# Designing a nanobody against a helix-turn-helix regulator

The target is a helix-turn-helix transcriptional regulator from Enterobacterales.

Target sequence: MTAYELRLWRCGMGWTQERASEELGVSFPTYKRMELKRNGKLPATIPLTVEYATTTLTLKAMLQGFHQMNKAQVLIQLQQILSGDRNDT

Starting nanobody, numbered sequentially rather than by an antibody scheme: EVQLVESGGGLVQPGGSLRLSCAASGFTSSYLYSSWVRQAPGKGLEWVATIVDNSGYTDYVDSVKGRFTISRDNAKKSLYLQMNSLRAEDTAVYYCAKSFYYPRTGNFAYRGQGTLVTVSS

A model of the two together, with the target as the first chain:
């Protein structure tokens, strides 16, 4: 997961960085550093635990929309949400 | 039934412009993300641009920044990609996609059939 992907996720949830830090259980300064694009020597790595937490929070948000979807739509969305960099070979 | 139909592709010279359209139908849920992805001949899917449906926040892959503009029309349920200053490396089949999760390479299972863009002299 990259800094841009984390920012896209947070914007999709409709949250401020402060709200996102609270939902993820990380400090606000730590969250801000995770969203920073790299201009330095080495790119920042978003912890895998944070990536899993974003997946869980997305699933919780999606539950409110399930009654508007058929079975095929739900399966497509679960595949998209549960696909990760580790599983995309 | 959700359907996405891309259009507006064609043959264009380098430096030219095209505007891609995506008509969405059957959407009764609020998807969070609308995206354009592309697949160059013999290559995998590449994310191009995303607009966040509820805020209008946009982001682009670096190679198209300043040349491509993603937009939408909620009344027409349409997504657009304005492509300017086209280059040969922009040659690809372009797909629109909608999702509840941020865009990732290889996880755009919910997309249309695509529209071919060829940039050649």
């Amino acid at each position: 997961m990259t800094a841009y992907e984390l920012r896209l996720w947070r914007c999709g949830m409709g949250w401020t960085q402060e709200r996102a830090s609270e939902e993820l259980g990380v400090s606000f300064p730590t969250y801000k550093r995770m969203e920073l694009k790299r201009n330095g020597k080495l790119p920042a790595t978003i912890p895998l635990t944070v990536e899993y937490a974003t997946t869980t929070l997305t699933l919780k948000a999606m539950l409110q929309g399930f009654h508007q979807m058929n079975k095929a739509q739900v399966l497509i969305q679960l595949q998209q949400i549960l696909s990760g960099d580790r599983n995309d070979t | 039934e959700v359907q996405l139909v891309e259009s507006g592709g064609g043959l264009v010279q380098p430096g030219g412009s095209l505007r891609l359209s995506c008509a969405a139908s059957g959407f009764t849920s609020s998807y969070l993300y609308s995206s354009w992805v592309r697949q160059a001949p013999g290559k995998g899917l590449e994310w191009v641009a995303t607009i966040v449906d509820n805020s209008g926040y946009t982001d682009y892959v670096d190679s198209v920044k300043g040349r491509f503009t993603i937009s939408r029309d909620n009344a027409k349920k349409s997504l657009y990609l304005q492509m300017n200053s086209l280059r040969a490396e922009d040659t690809a089949v372009y797909y629109c996609a909608k999702s509840f999760y941020y865009p990732r390479t290889g996880n755009f299972a919910y997309r249309g059939q695509g529209t071919l863009v060829t940039v050649s002299s």

All structures and rankings here are computed predictions, and none has been checked by experiment.

## The binding loops and the target helices

Problem: What does Ser29Ile/Phe100Trp, in the binder's CDR1 and CDR3, do to the starting design?

Solution: The mutant ranks about the same, so the start remains the running best. Ile29 rests against target Gln68 and Met69, which serine only grazed. Trp100 keeps phenylalanine's packing partners but loses its backbone hydrogen bond to target Gln77, so gains and losses may cancel.

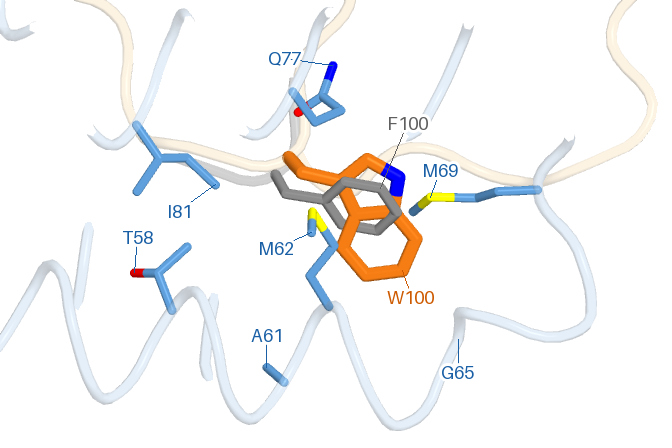
Phe100Trp, with the old side chain gray, the new one orange and target residues, including Met62, Met69 and Gln77, blue. These views use one predicted model apiece and draw its polar contacts as dashes; the text counts only contacts that most of the models share.

Problem: How does Thr28Ser/Asn54Leu/Tyr102Trp, spanning all three loops, fare?

Solution: It ranks lower, and no reliable complex is predicted. Thr28 and Asn54 originally hydrogen-bond to the target backbone at Gln68 and Gly12, while Tyr102 lies against target Met1, Glu5, Leu8 and Trp9. Leucine's side chain cannot hydrogen-bond, and tryptophan may be too bulky.

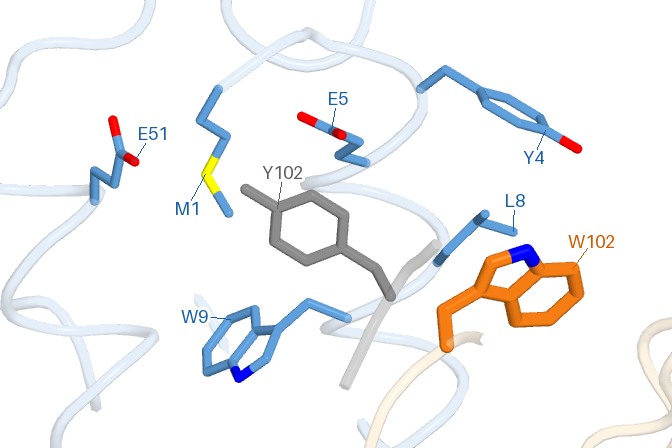
Tyr102Trp beside target Met1, Glu5, Leu8 and Trp9.

Problem: What follows from Thr50Lys/Tyr57Val/Arg104Ile, in CDR2 and CDR3?

Solution: This mutant underperforms in silico, and its placement is uncertain. It gives up Arg104's salt bridge with target Glu51 and Tyr57's hydrogen bond to target Arg7, and could put a charge beside nonpolar target Leu8. Any of these might contribute.

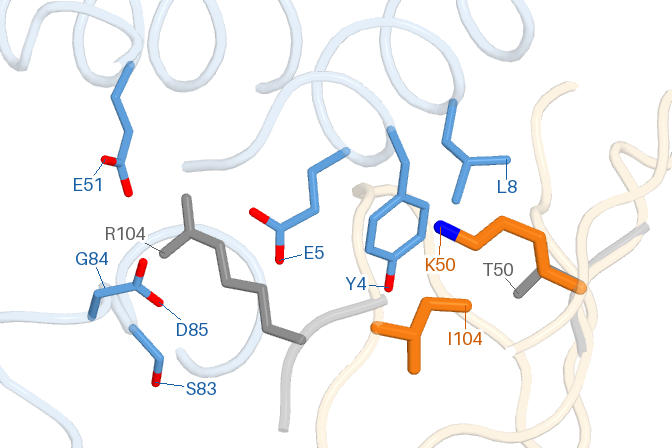
Arg104Ile and Thr50Lys overlaid on the earlier pose, with target Leu8, Glu51 and Gly84.

Problem: Where does Val52Trp/Phe100Ile, also in CDR2 and CDR3, rank?

Solution: It ranks lower, without a dependable pose. Val52 sits against target Cys11 and Gly12, where tryptophan may not fit. Isoleucine also removes the ring that covers target Met62, Met69 and Gln77.

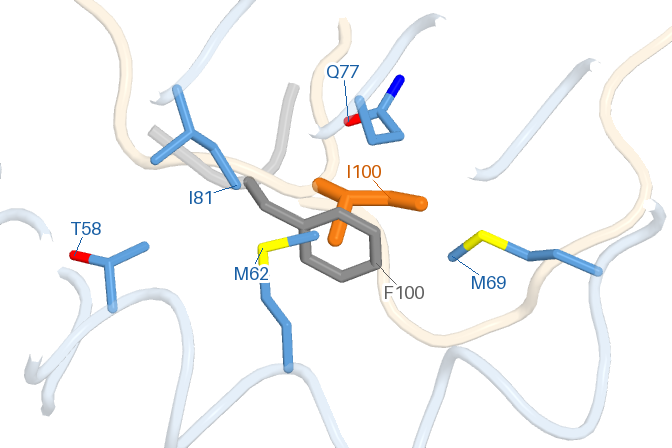
Phe100Ile among target Met62, Met69 and Gln77.

Problem: What happens with Leu32Thr/Ser99His, in CDR1 and CDR3?

Solution: The pair underperforms in silico. Leu32 originally leans on target Gly12, and Ser99 only brushes target Gln77 and Gln80. Lost packing or crowding by histidine is plausible, but the modelled complex is too uncertain to tell.

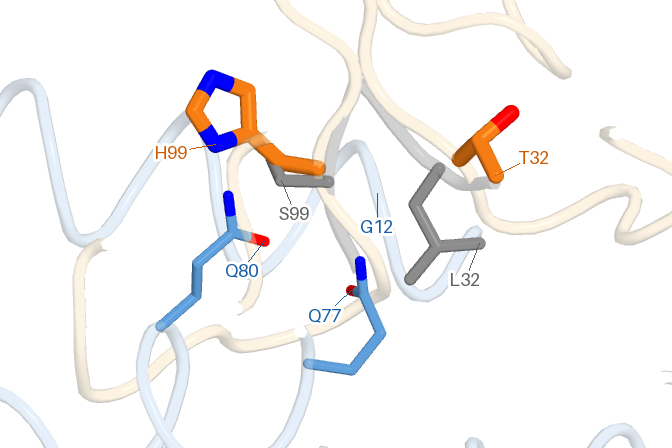
Ser99His and Leu32Thr superimposed on the earlier pose, near target Gly12, Gln77 and Gln80.

## CDR1 and its neighbouring loops

Problem: How does Ser29Leu/Tyr33Leu, within CDR1, compare with the running best?

Solution: It ranks lower and cannot be placed reliably. Ser29 makes little contact, but Tyr33 hydrogen-bonds to the backbone of target Leu8 and Trp9 while covering Leu8 and Gly12. Leucine offers neither its hydroxyl nor its flat ring.

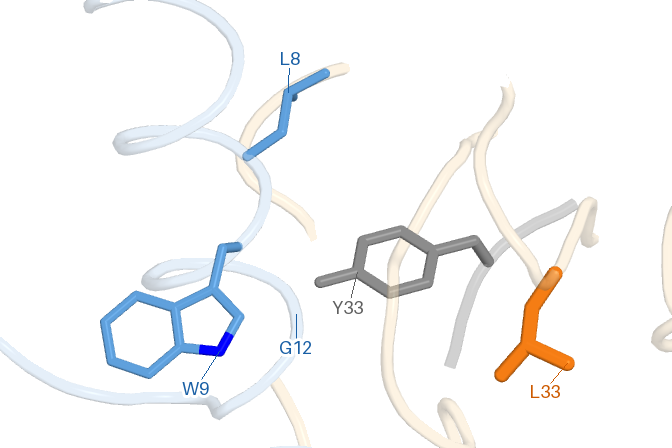
Tyr33Leu next to target Leu8, Trp9 and Gly12.

Problem: What about Ser29Trp/Asn54Leu, in CDR1 and CDR2?

Solution: The mutant underperforms in silico, with no trustworthy pose. Leucine again removes the amide that bonds to target Gly12, and tryptophan may crowd target Gln68 and Met69. The two effects cannot be separated.

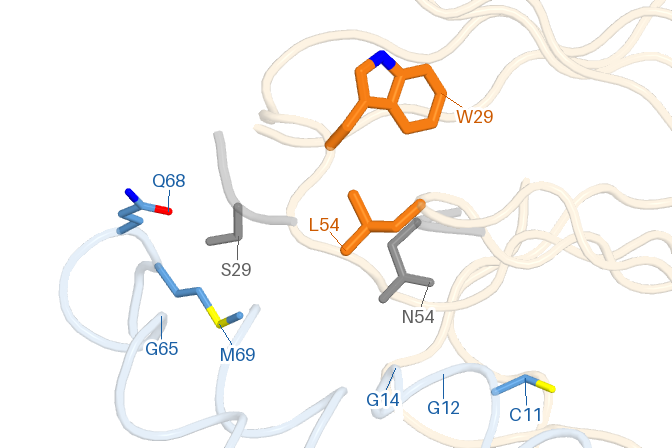
Ser29Trp and Asn54Leu overlaid on the earlier pose, with target Gly12, Gln68 and Met69.

Problem: What is the effect of Tyr33Asp/Tyr102Val/Phe108Gln, in CDR1 and CDR3?

Solution: It ranks lower, and its new contacts are unresolved. Phe108 only skims target Gln80, but both tyrosines press against target Leu8. Smaller side chains, one of them charged, probably cover that nonpolar patch poorly.

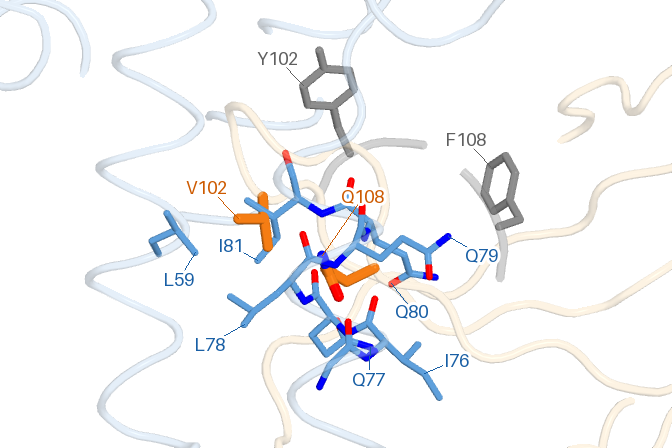
Tyr102Val and Phe108Gln set on the earlier pose, with target Ile76, Gln77, Gln80 and Ile81.

Problem: How does Ser29Glu/Thr105Ile, in the same loops, perform?

Solution: It roughly ties with the running best and is not kept. Glu29 loses serine's faint contacts, Ile105 just reaches target Glu5, and binder Asp59 gains a salt bridge with target Arg7. Both replaced positions appear peripheral in this pose.

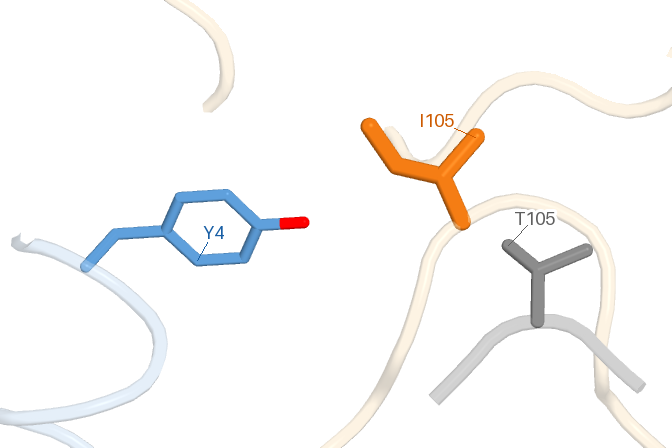
Thr105Ile shown with target Tyr4.

Problem: Where does Tyr33Asn/Val52Ile, in CDR1 and CDR2, land?

Solution: It ranks lower, and no clear binding mode emerges. Asparagine is polar but may be too short to reach the target backbone as Tyr33 does. Isoleucine adds bulk where Val52 meets target Cys11 and Gly12.

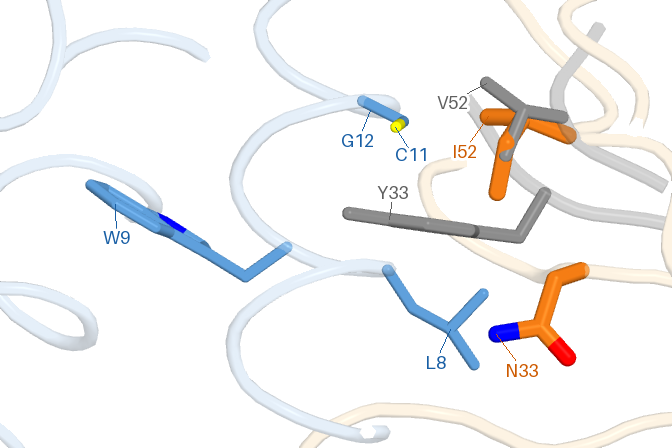
Tyr33Asn and Val52Ile beside target Leu8, Trp9, Cys11 and Gly12.

Problem: What comes of Tyr33Thr/Lys98Ala, in CDR1 and CDR3?

Solution: It underperforms in silico, with its position unsettled. Lys98 hardly meets target Gln80, so losing Tyr33's ring and hydrogen bonds is the likelier cause, although Tyr33 is never replaced alone.

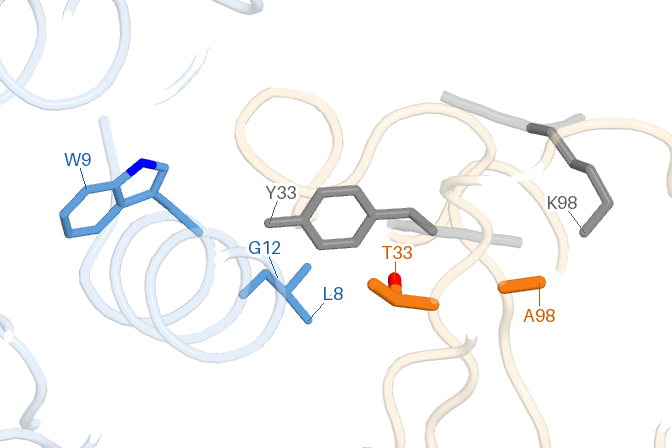
Tyr33Thr and Lys98Ala, with target Leu8, Trp9 and Gly12.

## CDR2 and the surrounding rim

Problem: What does Val52Ser/Asn54Arg/Tyr57Leu, within CDR2, do?

Solution: It ranks far higher and becomes the running best. Ser52 touches the target more lightly than valine, and Leu57 keeps only target Cys11 among tyrosine's partners. Arg54 lies against target Met13 and bonds to its backbone instead of Gly12's.

The pose shifts: binder Ser55 gains a hydrogen bond to the backbone of target Cys11, and binder Phe27 meets target Gln68, while binder Tyr33 and Tyr101 lose hydrogen bonds. Smaller side chains at 52 and 57 may let the loop settle against the helix end.

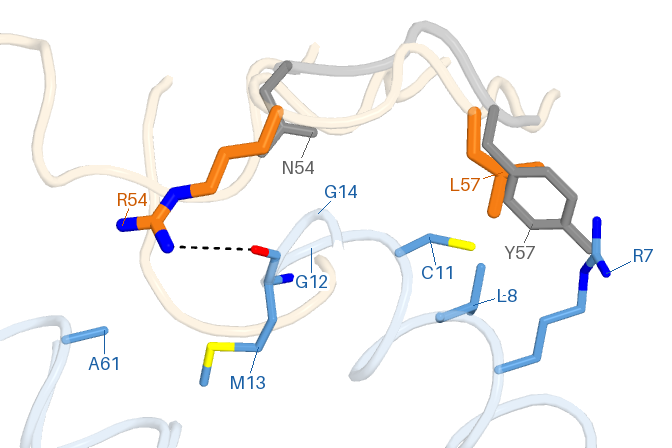
Tyr57Leu and Asn54Arg near target Arg7, Cys11, Gly12 and Met13.

Problem: How does Ser30Asn/Leu32Glu/Leu57Tyr, in CDR1 and CDR2, fare on this background?

Solution: It ranks far lower and has no reliable pose. Ser30 makes little contact, but glutamate puts a charge where Leu32 covers target Gly12. The restored tyrosine may also no longer fit beside target Cys11.

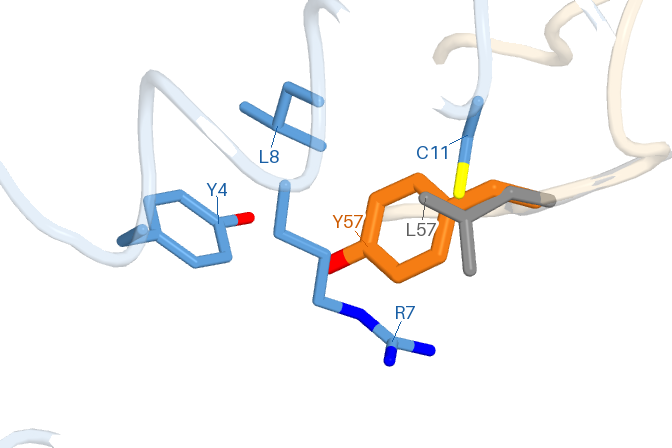
Leu57Tyr overlaid on the earlier pose, with target Tyr4, Arg7, Leu8 and Cys11.

Problem: What results from Leu57Lys/Asp59Glu/Tyr101Asn, in CDR2 and CDR3?

Solution: The mutant underperforms in silico. In a shifted pose, Glu59 trades a hydrogen bond to target Tyr4 for a salt bridge with target Arg7, but Lys57 sits near positively charged target Arg10. Asn101 bonds to the backbone of target Gln80 yet loses tyrosine's packing against Gln77 and Gln80. Repulsion and lost coverage may outweigh the gains.

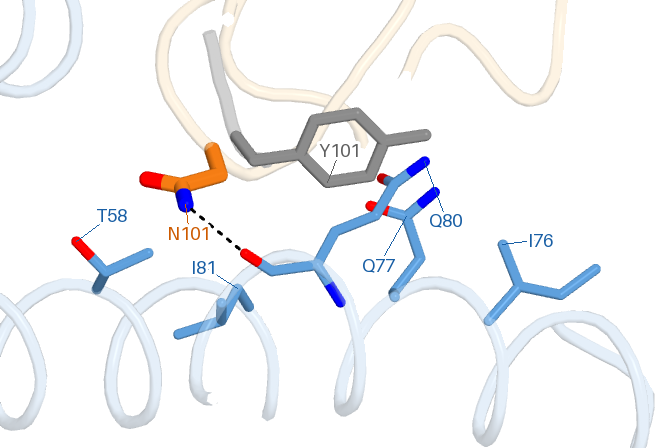
Tyr101Asn among target Gln77, Gln80 and Ile81.

Problem: Where does Ser30Asn/Thr105Ser, in CDR1 and CDR3, rank?

Solution: It outperforms the running best in silico, and both replacements carry forward. Ser105 hydrogen-bonds to target Asp85, whereas threonine had no lasting partner, and binder Arg54 adds packing against target Gly14. Asn30 only brushes target Ala61, Gln64 and Gly65. The new bond may help, but its effect is not isolated.

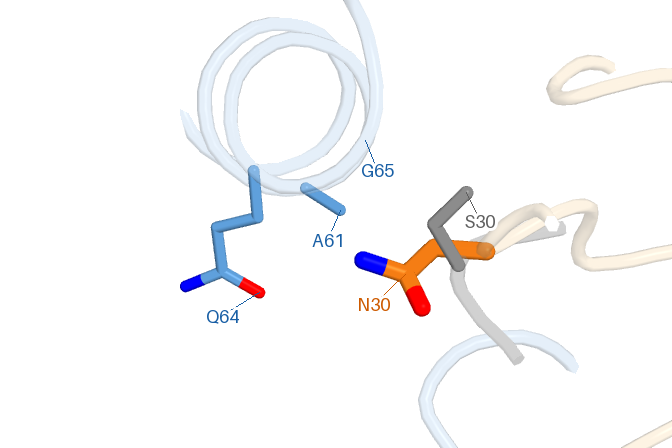
Ser30Asn beside target Ala61, Gln64 and Gly65.

Problem: What happens when Ser52Val/Arg54Asn restores two starting CDR2 residues?

Solution: The mutant ranks far lower. Val52 rests on target Cys11 and Asn54 bonds to the backbone of target Gly12, but the contacts with target Met13 disappear, as does binder Ser55's bond to target Cys11. This suggests that Ser52, Arg54 or both help seat the loop.

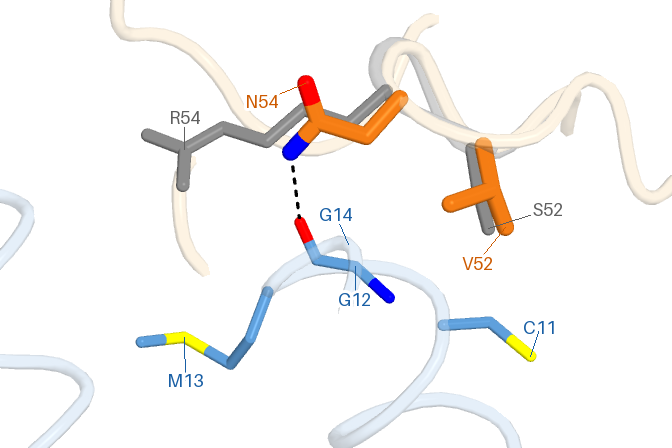
Arg54Asn and Ser52Val with target Cys11, Gly12, Met13 and Gly14.

Problem: How does Leu32Asn/Asp59Arg, in CDR1 and CDR2, compare?

Solution: It outperforms the running best by a wide margin in silico and takes its place. Asn32 covers target Gly12 as leucine did. Arg59 exchanges aspartate's bond to target Tyr4 for a salt bridge with target Glu5 and packing against Glu5 and Leu8. Its long, positive side chain plausibly suits this acidic and nonpolar patch, though Asn32 may contribute.

Binder Tyr33 also regains its bond to target Trp9, binder Arg54 moves from target Met13 to the Gly12 backbone, and binder Tyr101 loses packing against target Gln80.

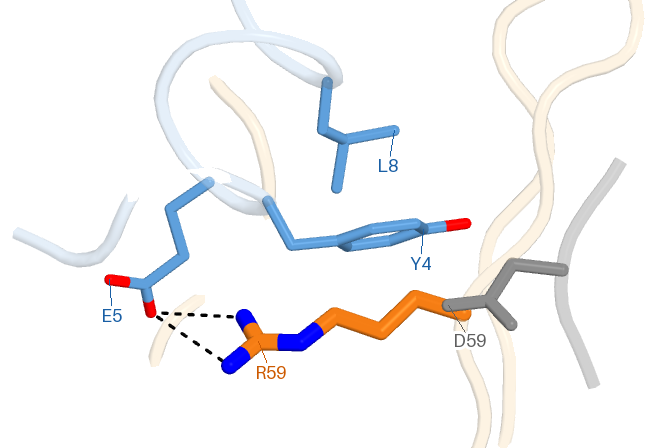
Asp59Arg next to target Tyr4, Glu5 and Leu8.

## The whole interface

The overall best design carries Ser30Asn/Leu32Asn/Val52Ser/Asn54Arg/Tyr57Leu/Asp59Arg/Thr105Ser. It ranks far higher than the start, and its interface is predicted with confidence.

Final sequence: EVQLVESGGGLVQPGGSLRLSCAASGFTSNYNYSSWVRQAPGKGLEWVATISDRSGLTRYVDSVKGRFTISRDNAKKSLYLQMNSLRAEDTAVYYCAKSFYYPRSGNFAYRGQGTLVTVSS

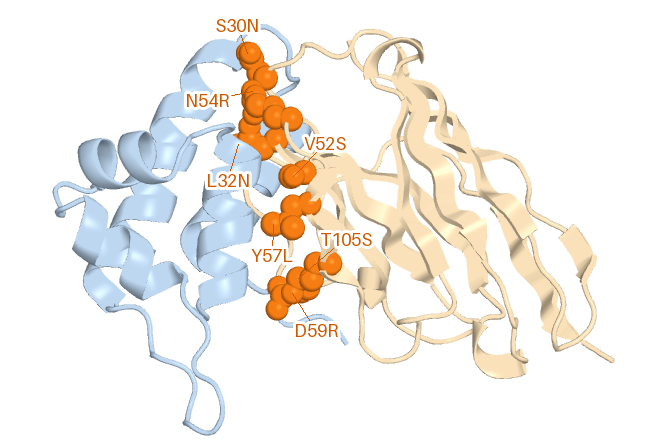
The final complex, with the target pale blue, the binder pale orange and side chains that differ from the start as orange spheres.

The predictions favor an aromatic core on the binder. Tyr33 bonds to the backbone of target Leu8 and Trp9, and Tyr102 packs against the same residues. Phe100 covers target Met62 and Met69, while Tyr101 lies among target Trp9, Thr54, Thr55, Thr58 and Ile81.

In CDR2, they favor small, polar Ser52 together with long Arg54 and nonpolar Leu57, a combination that lets Arg54 and Ser55 hydrogen-bond to the target backbone at Gly12 and Cys11. At the edges, they favor a positive charge at binder position 59, facing target Glu5, and a small polar residue at 105, near target Asp85.

They disfavor mutants that strip the core rings, enlarge binder position 52, put leucine at 54, or place lysine at 57 or glutamate at 32. Because every mutant combines replacements, these preferences for individual positions remain inferences.